Shaping an antibody against a GatB/YqeY domain-containing protein

Our target, a GatB/YqeY domain-containing protein from the Microgenomates group, has this sequence: MLSADRIKAEMVAAMKSGDALKVSVLRMLISALGYKQIDVQRDLTDEDVTVVVQNEAKKRREAIESFAKAGRTESVAKEKRELEILQAYLPK

Our starting binder is an antibody Fv: VH: QVQLLESGGKLVKPGGSLRLSCAASGFDFFVDEMIWIRQAPGKGLEWISYILPMGDKTIYADSLMGRFTISRDNAKNSLYLQMNSLRTEDTAVYYCARLRLGRDERTGSEIGYFHWGQGTLVTVSS VL: DIVMTQSPLSLPVTPGEPASISCRSSQSLLDKGGNNYLEWYLQKPGQSPQLLIYLSSNRASGVPDRFSGSGSGTDFTLKISRVEAEDAGVYYCMQRLRAPITFGGGTKVEIK

Predicted complex (target, then binder):
Amino acid sequence: MLSADRIKAEMVAAMKSGDALKVSVLRMLISALGYKQIDVQRDLTDEDVTVVVQNEAKKRREAIESFAKAGRTESVAKEKRELEILQAYLPK
Amino acid sequence: QVQLLESGGKLVKPGGSLRLSCAASGFDFFVDEMIWIRQAPGKGLEWISYILPMGDKTIYADSLMGRFTISRDNAKNSLYLQMNSLRTEDTAVYYCARLRLGRDERTGSEIGYFHWGQGTLVTVSS
Amino acid sequence: DIVMTQSPLSLPVTPGEPASISCRSSQSLLDKGGNNYLEWYLQKPGQSPQLLIYLSSNRASGVPDRFSGSGSGTDFTLKISRVEAEDAGVYYCMQRLRAPITFGGGTKVEIK
Repeated sequence: MLSADRIKAEMVAAMKSGDALKVSVLRMLISALGYKQIDVQRDLTDEDVTVVVQNEAKKRREAIESFAKAGRTESVAKEKRELEILQAYLPK
Repeated sequence: QVQLLESGGKLVKPGGSLRLSCAASGFDFFVDEMIWIRQAPGKGLEWISYILPMGDKTIYADSLMGRFTISRDNAKNSLYLQMNSLRTEDTAVYYCARLRLGRDERTGSEIGYFHWGQGTLVTVSS
Repeated sequence: DIVMTQSPLSLPVTPGEPASISCRSSQSLLDKGGNNYLEWYLQKPGQSPQLLIYLSSNRASGVPDRFSGSGSGTDFTLKISRVEAEDAGVYYCMQRLRAPITFGGGTKVEIK
């Protein structure tokens, strides 16, 4: 079950293990969750969290396309790794 | 204008307790990660504690041995440090800091760095 | 914990001359995303620390171009091409790769 609490717990674990890429992705995701919570003026549901994760994944897909057109191979690889992290939170 | 203003530092006796506050303004406090850092007189910088946005998860430096508690009140834009069982070695200037988070759109790289408050002096002496 | 070691501990400098400060970490600060999670701060007398360099080599907004950061992995350098009187203070490196966040012991730059 995807929840905001799971995402936060995994962020702290990544900080302790030094998984800086995962920390960076989850940090941005948690910020987006915070803004979503203000928009809806209630606690977030698991569905709200899924929508936010989907939007963050979409940003990475768009960045992949843009960097690929520019020939920025290392940037493409980085965005793909970030996308994989986000996709792990989405339903199959 | 972004401001972080610590308060509550004063002289206390060993074994005592003290609560520090950090008032935040000029930014979206509720989505920022917050930390406390201290600096003993004439010494270097020591990270103390960390709290996630929305106040759910914390990390503490092992040297505190469970004596300090970080908390936040997002409705009041305030960060707190409750300090118990104070010792003379806790004498320091205490800073709060926020992690300013951004992303460089040219490179996709994270931009992240701390914005520090002015500090508040805690003196633990008999 | 990642131990951060700075050298020198004290650096007297004549105005207009270059200065160089070294920082070494006990573990690599380079993550698999290609970034070195190393920052440089200056603490001027009586002030809180202020950011100079983030991600090992990027100057923060408003920082003069006489400041530059370099290095990767475990070895990092802050250079000041021409020291000015306002550059006096204690310089700290800091790693943000892994909690707990840790700082170097500081380098005191004094103007002769």

Numbering runs sequentially along each chain. Binder residues carry VH or VL, and all others are the target's. Every structure and binding outcome here comes from computation, with nothing measured.

The site is mostly helical. VH CDR-H2 lies along K8, M11, V12 and M15, CDR-H1 covers G34, Y35 and I38, and CDR-H3 reaches from R27 to E79 and E82. VL meets the stretch from M15 to A20. Each design builds on the best design so far, and its changes stay only if predicted binding improves.

VH L99 rests against R27. Is VH L99R predicted to weaken the interaction? Yes, greatly, and no reliable bound structure emerges. A likely reason is that it puts a positive charge beside R27, which already has VL R96 nearby.

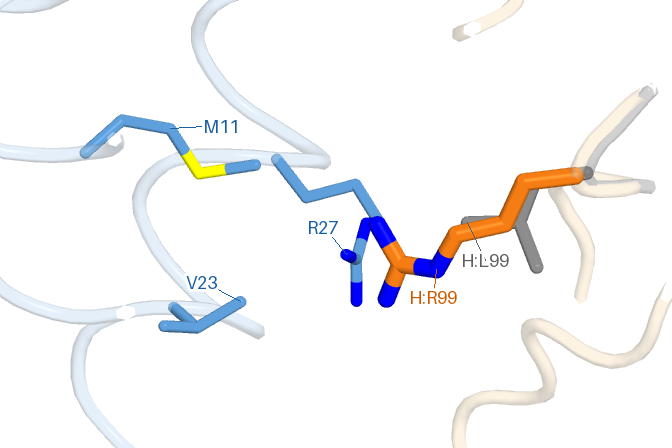
VH L99R overlaid on the earlier pose near M11, V23 and R27, with the old side chain gray, the new one orange and target residues blue. Here and below, any dashes link polar atoms that lie close in one sampled model; a bond that most other predictions lack is treated as absent in the text.

VH D56 forms a salt bridge with K8 but sits near the like-charged D5. VL R98 hydrogen-bonds to the S17 backbone and touches G18, while VL A99 lies against M15, with a bond between their backbones. Would VH D56Y, VL R98D and VL A99F weaken or strengthen the predicted grip? They weaken it sharply, leaving the placement uncertain. The lost salt bridge, the charge reversal or crowding at M15 could each be responsible.

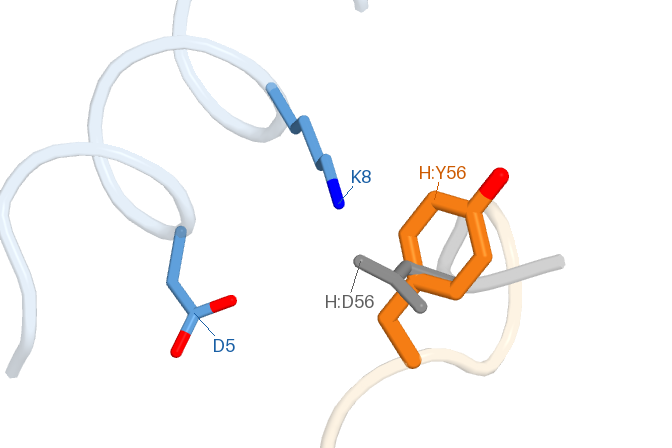
VH D56Y beside D5 and K8.

VH V31 contacts G34 and Y35, VL G33 grazes K78 and R81, and VL Y37 leans on A20. Where does a design with VH V31Y, VL G33D and VL Y37I land in predicted binding? Far below the best design so far, without a dependable pose. Tyrosine may be too large against the helix at G34, though the other changes could matter as much.

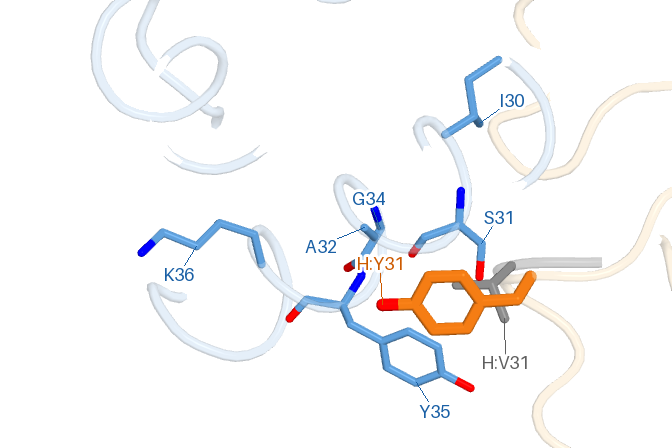
VH V31Y overlaid on the earlier pose near S31, G34 and Y35.

VH R106 only brushes R72. Is the VH R106L design expected to bind more tightly? No, much less tightly, and the model cannot settle on a complex. So faint a contact does not explain the loss. Perhaps this part of the loop prefers a polar side chain.

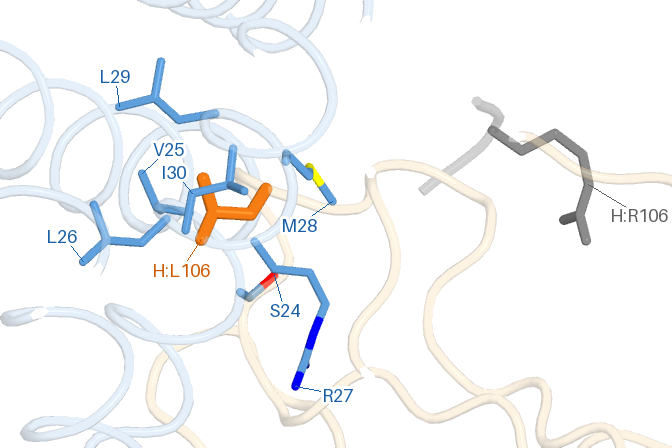
VH R106L overlaid on the earlier pose, with target residues S24 through I30.

VH L52 sits against K8 and M11, VH I59 against V12, M15 and K16, and VH L99 against R27. Say we introduce VH L52V, VH I59Y and VH L99I: gain, loss or no real change? A large predicted loss, with no trustworthy pose. All three remain largely hydrophobic, so shape probably matters here, but we cannot single out one change.

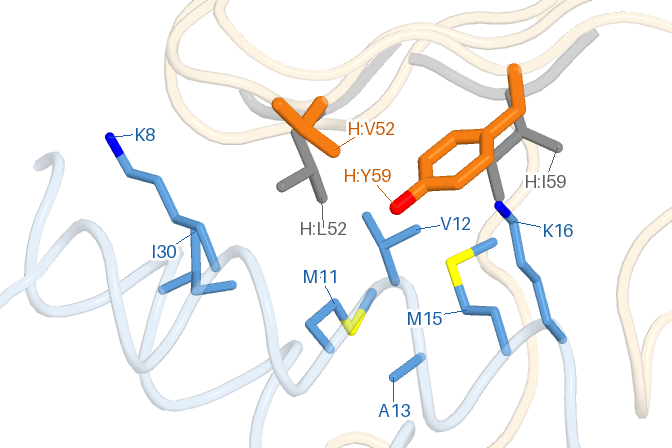
VH L52V and VH I59Y overlaid on the earlier pose near K8, M11, V12 and M15.

VH L101 also lies against R27. Does VH L101Q weaken the modelled interaction? No, it tightens, and this becomes the best design so far. Glutamine keeps the contact with R27, so the contacts alone do not explain the gain. Plausibly it fills similar space while its amide suits the charged surroundings better.

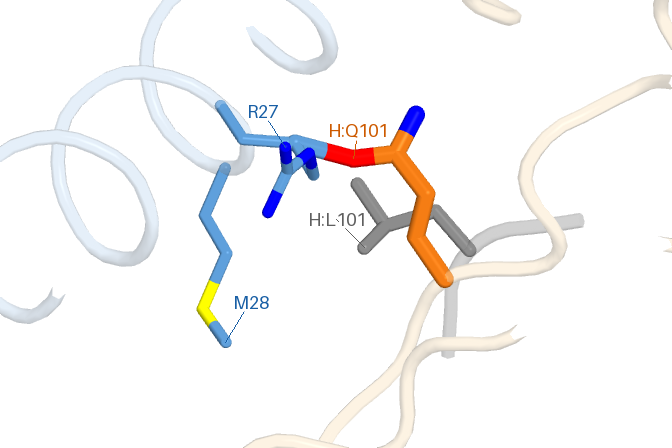
VH L101Q beside R27 and M28.

VH G55 has no lasting contact with the target. What does VH G55R do to the predicted grip? It weakens it. The arginine just reaches K8. VH F30 and VH M54 pick up Q37, but VH F30 leaves Y35, VH V31 leaves S31, and VH K57 loses a salt bridge to D5. Replacing a flexible glycine may shift the loop and disturb its neighbors.

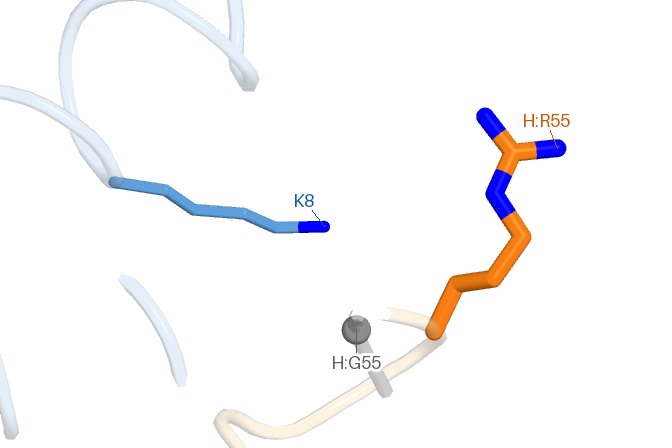
VH G55R beside K8.

VH R106 skims F67 and R72, VL L97 touches G18, and VL R98 contacts S17 and G18, bonding to the S17 backbone. Where do VH R106E, VL L97F and VL R98K put us? Above the best design so far in predicted binding, so all three stay. VH E106 makes a backbone hydrogen bond with R72, VL F97 covers G18 and A20, and VL K98 gives up the hydrogen bond but spans K16 to G18. VL D31 also gains L21. Broader packing and an acid in place of a base near R72 may both help, though the credit belongs to the set.

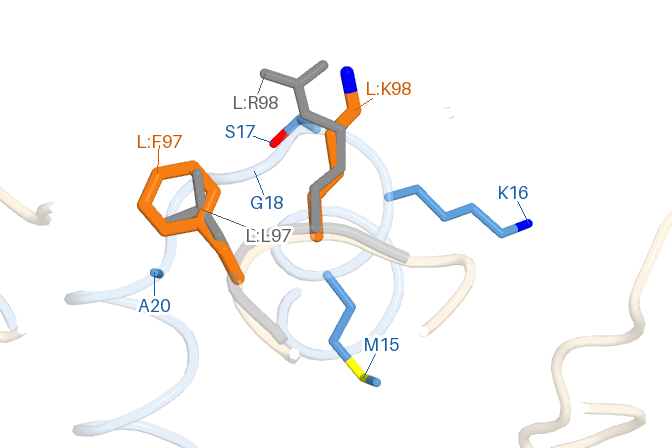
VL R98K and VL L97F beside K16, S17, G18 and A20.

VH S109 makes glancing contact with K78. Does VH S109N give tighter predicted binding? No, it is about the same, and we keep serine. Asparagine touches K78 just as lightly, so one small polar residue seems to serve as well as the other.

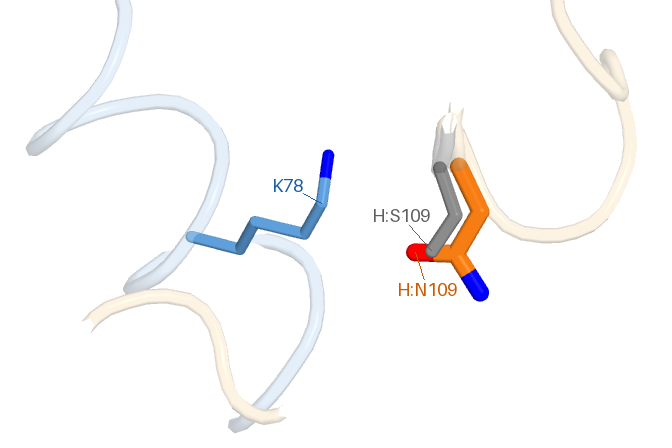
VH S109N beside K78.

VL I101 makes no consistent target contact. Suppose we build in VL I101Y: gain, loss or neither? A predicted loss. Tyrosine reaches M15, but VH K57 loses its packing against K8. The ring may nudge the binder out of register, so that the added contact costs more than it brings.

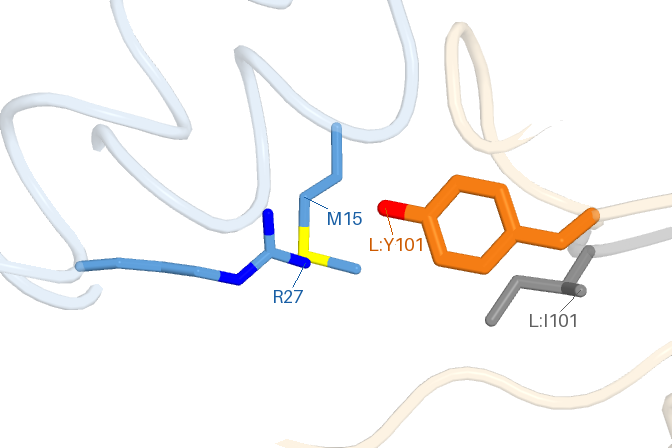
VL I101Y near M15 and R27.

VH R103 lies against M28 and forms salt bridges with E79 and E82, despite the positive R60 nearby. Is VH R103G expected to weaken the interaction? Yes, severely, and no convincing complex is found. Glycine removes both the charge and the reach, and probably loosens the loop, which suggests that this arginine is an anchor.

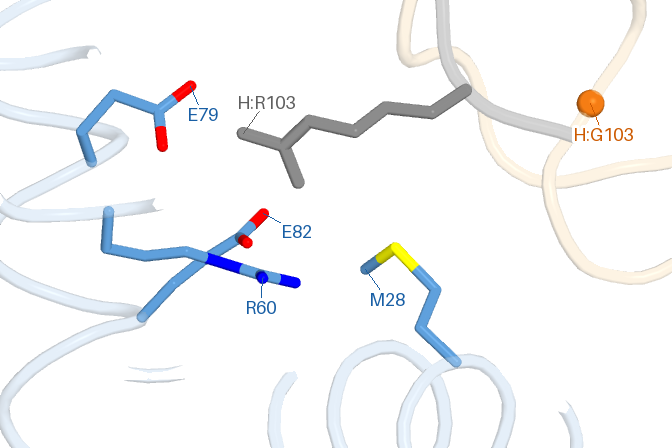
VH R103G overlaid on the earlier pose near M28, R60, E79 and E82.

VH F30 nestles against G34, Y35 and I38, VH E33 pairs with the charge of R27, and VH E105 has no steady partner. Do VH F30N, VH E33Y and VH E105I strengthen or weaken the computed grip? They weaken it greatly, and the pose becomes unreliable. Giving up an aromatic contact and a salt bridge together is a plausible cause, but their shares are unknown.

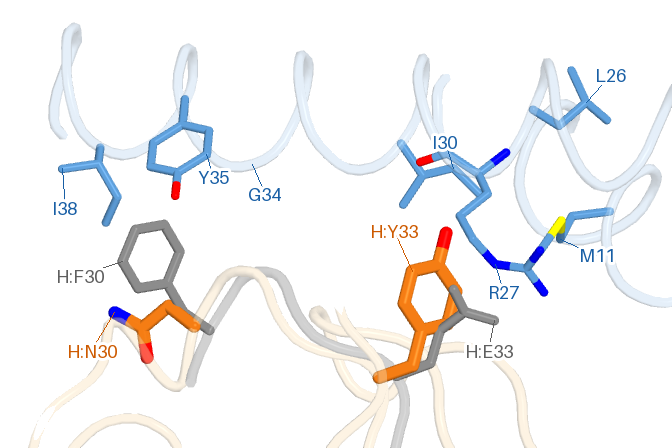
VH E33Y and VH F30N overlaid on the earlier pose near R27, G34, Y35 and I38.

VH Q101 rests on R27. Where does VH Q101G fall in predicted binding? Far below the best design so far, with no clear placement. Leucine is tolerated here and glutamine does better, so the position seems to need a side chain that fills the space or steadies the loop.

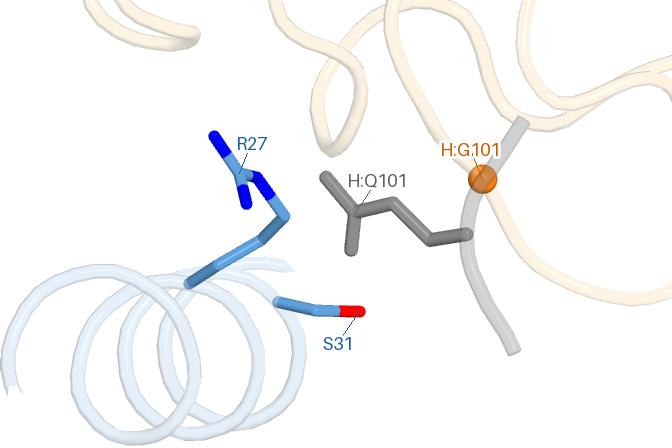
VH Q101G overlaid on the earlier pose near R27 and S31.

VH G108 grazes E79 and E82, VL F97 covers G18 and A20, and VL K98 runs along K16, S17 and G18. With VH G108L, VL F97Y and VL K98I, is the design predicted to bind more tightly? No, far less tightly. VH L108 meets F67 and VL Y97 adds a hydrogen bond to the G18 backbone, but VL I98 keeps only G18. That shrunken contact, or a CDR-H3 stiffened by losing glycine, may outweigh the additions.

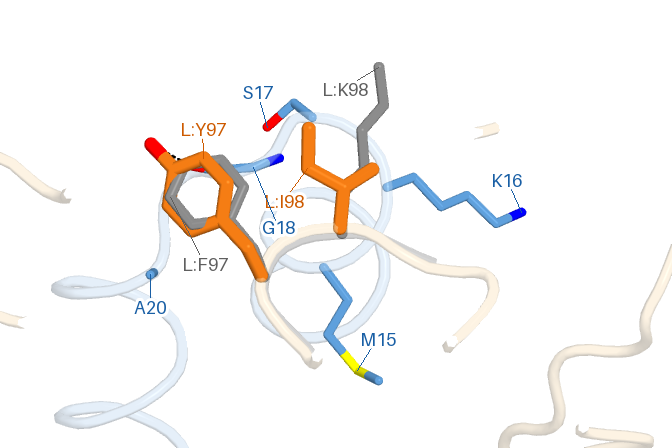
VL K98I and VL F97Y beside K16, S17, G18 and A20.

VH D28 hydrogen-bonds to Y35, VH L52 contacts K8, M11 and V12, and VH K57 bridges to D5 while lying along K8, A9 and V12. Say we make VH D28P, VH L52A and VH K57L: gain, loss or little change? A heavy predicted loss. VH P28 touches Y35 without the bond, VH A52 falls short of the target, and VH L57 retains only K8 and V12. VH I59 also loses M15. The cost probably reflects several of these losses.

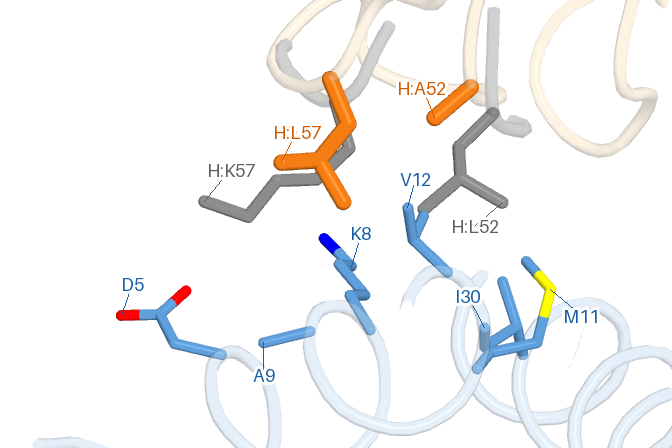
VH K57L and VH L52A near D5, K8, M11 and V12.

Now take VH L52 alone, in its place against K8, M11 and V12. Does VH L52S weaken the predicted interaction? Yes, drastically, leaving no credible bound structure. Serine is short and polar where the target offers a hydrophobic surface. The designs containing valine or alanine here also fit a need for leucine's reach, though only this one isolates the position.

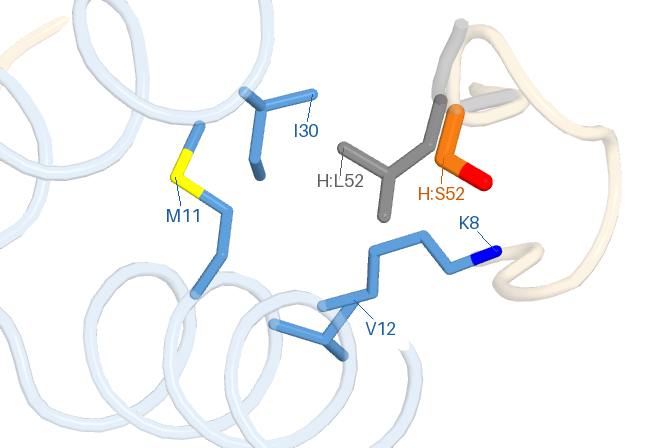
VH L52S overlaid on the earlier pose near K8, M11, V12 and I30.

VH T107 brushes S75, VH E110 has a hydrogen bond to S24 and a salt bridge to R27, and VH G112 has no regular contact. Will VH T107L, VH E110N and VH G112L weaken or strengthen the modelled grip? They strengthen it, and all three are kept. VH N110 bonds to K78 instead, and neither leucine holds a target contact. New hydrogen bonds join VH Q101 to S24, VH R100 to Y35 and the VH V31 backbone to S31, while VL D31 leaves A20. CDR-H3 seems to reseat itself in a way that repays the lost salt bridge, though no one change can claim that.

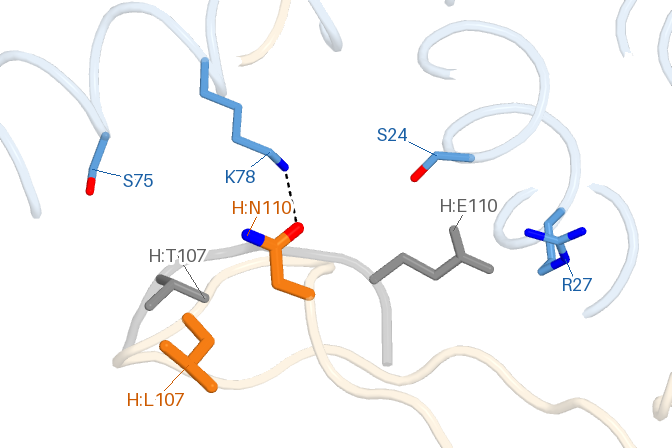
VH E110N and VH T107L near S24, R27, S75 and K78.

VH D28 still bonds to Y35, VH E105 skims F67 and R72, and VL G33 lightly touches L21, K78 and R81. Where does predicted binding land with VH D28P, VH E105P and VL G33D? Far below the best design so far. VL D33 gains a salt bridge to R81, but VH P28 cannot keep the Y35 bond and VH P105 has no steady contact. VH F30 loses Y35 and VH V31 loses S31, despite new packing on R27, L33 and Q37. The prolines may distort their loops, although each comes with other changes.

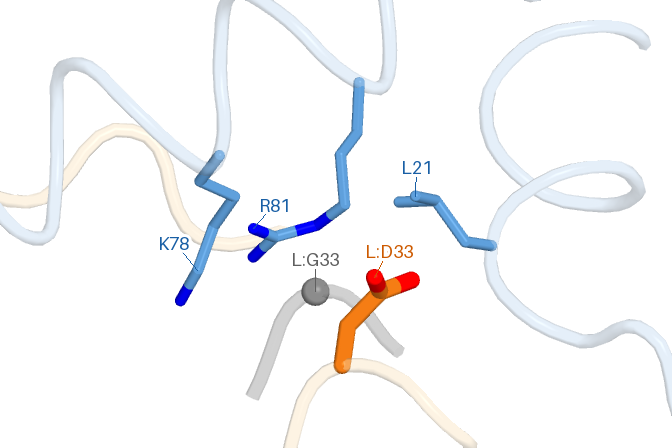
VL G33D near L21, K78 and R81.

The best design overall carries VH L101Q, VH R106E, VH T107L, VH E110N and VH G112L, with VL L97F and VL R98K. Its interface is modelled with confidence, and it is predicted to bind far better than the start.

Its sequence is: VH: QVQLLESGGKLVKPGGSLRLSCAASGFDFFVDEMIWIRQAPGKGLEWISYILPMGDKTIYADSLMGRFTISRDNAKNSLYLQMNSLRTEDTAVYYCARLRQGRDEELGSNILYFHWGQGTLVTVSS VL: DIVMTQSPLSLPVTPGEPASISCRSSQSLLDKGGNNYLEWYLQKPGQSPQLLIYLSSNRASGVPDRFSGSGSGTDFTLKISRVEAEDAGVYYCMQRFKAPITFGGGTKVEIK

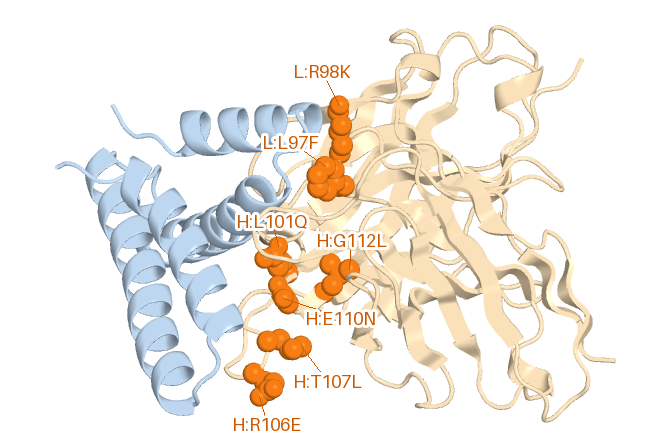
The final complex, with the target pale blue, the binder pale orange and side chains that differ from the start as orange spheres.

So what does this target want? The predictions favor leucine at VH 52 against M11 and V12, leucine at VH 99 and glutamine at VH 101 beside R27, and arginine at VH 103 for E79 and E82. Single changes support each of these.

Evidence for the rest comes from combined changes and modelled contacts. It favors VH F30 and VH V31 packing around Y35, with VH D28 supplying a hydrogen bond, and VH I59 lying on V12 and M15. Opposite charges pair VH E33 with R27, VH K57 with D5 and VH E106 with R72, while the amide of VH N110 meets K78. Around G18, the favored residues are an aromatic at VL 97 and a long basic side chain at VL 98.

The predictions argue against more positive charge beside R27, shortening VH 52, VH 101 or VH 103, leucine at VH 106, and bulk at VH 55 or VL 101. Designs that gain a new contact while disturbing established ones around K8 or Y35 tend to fare worse.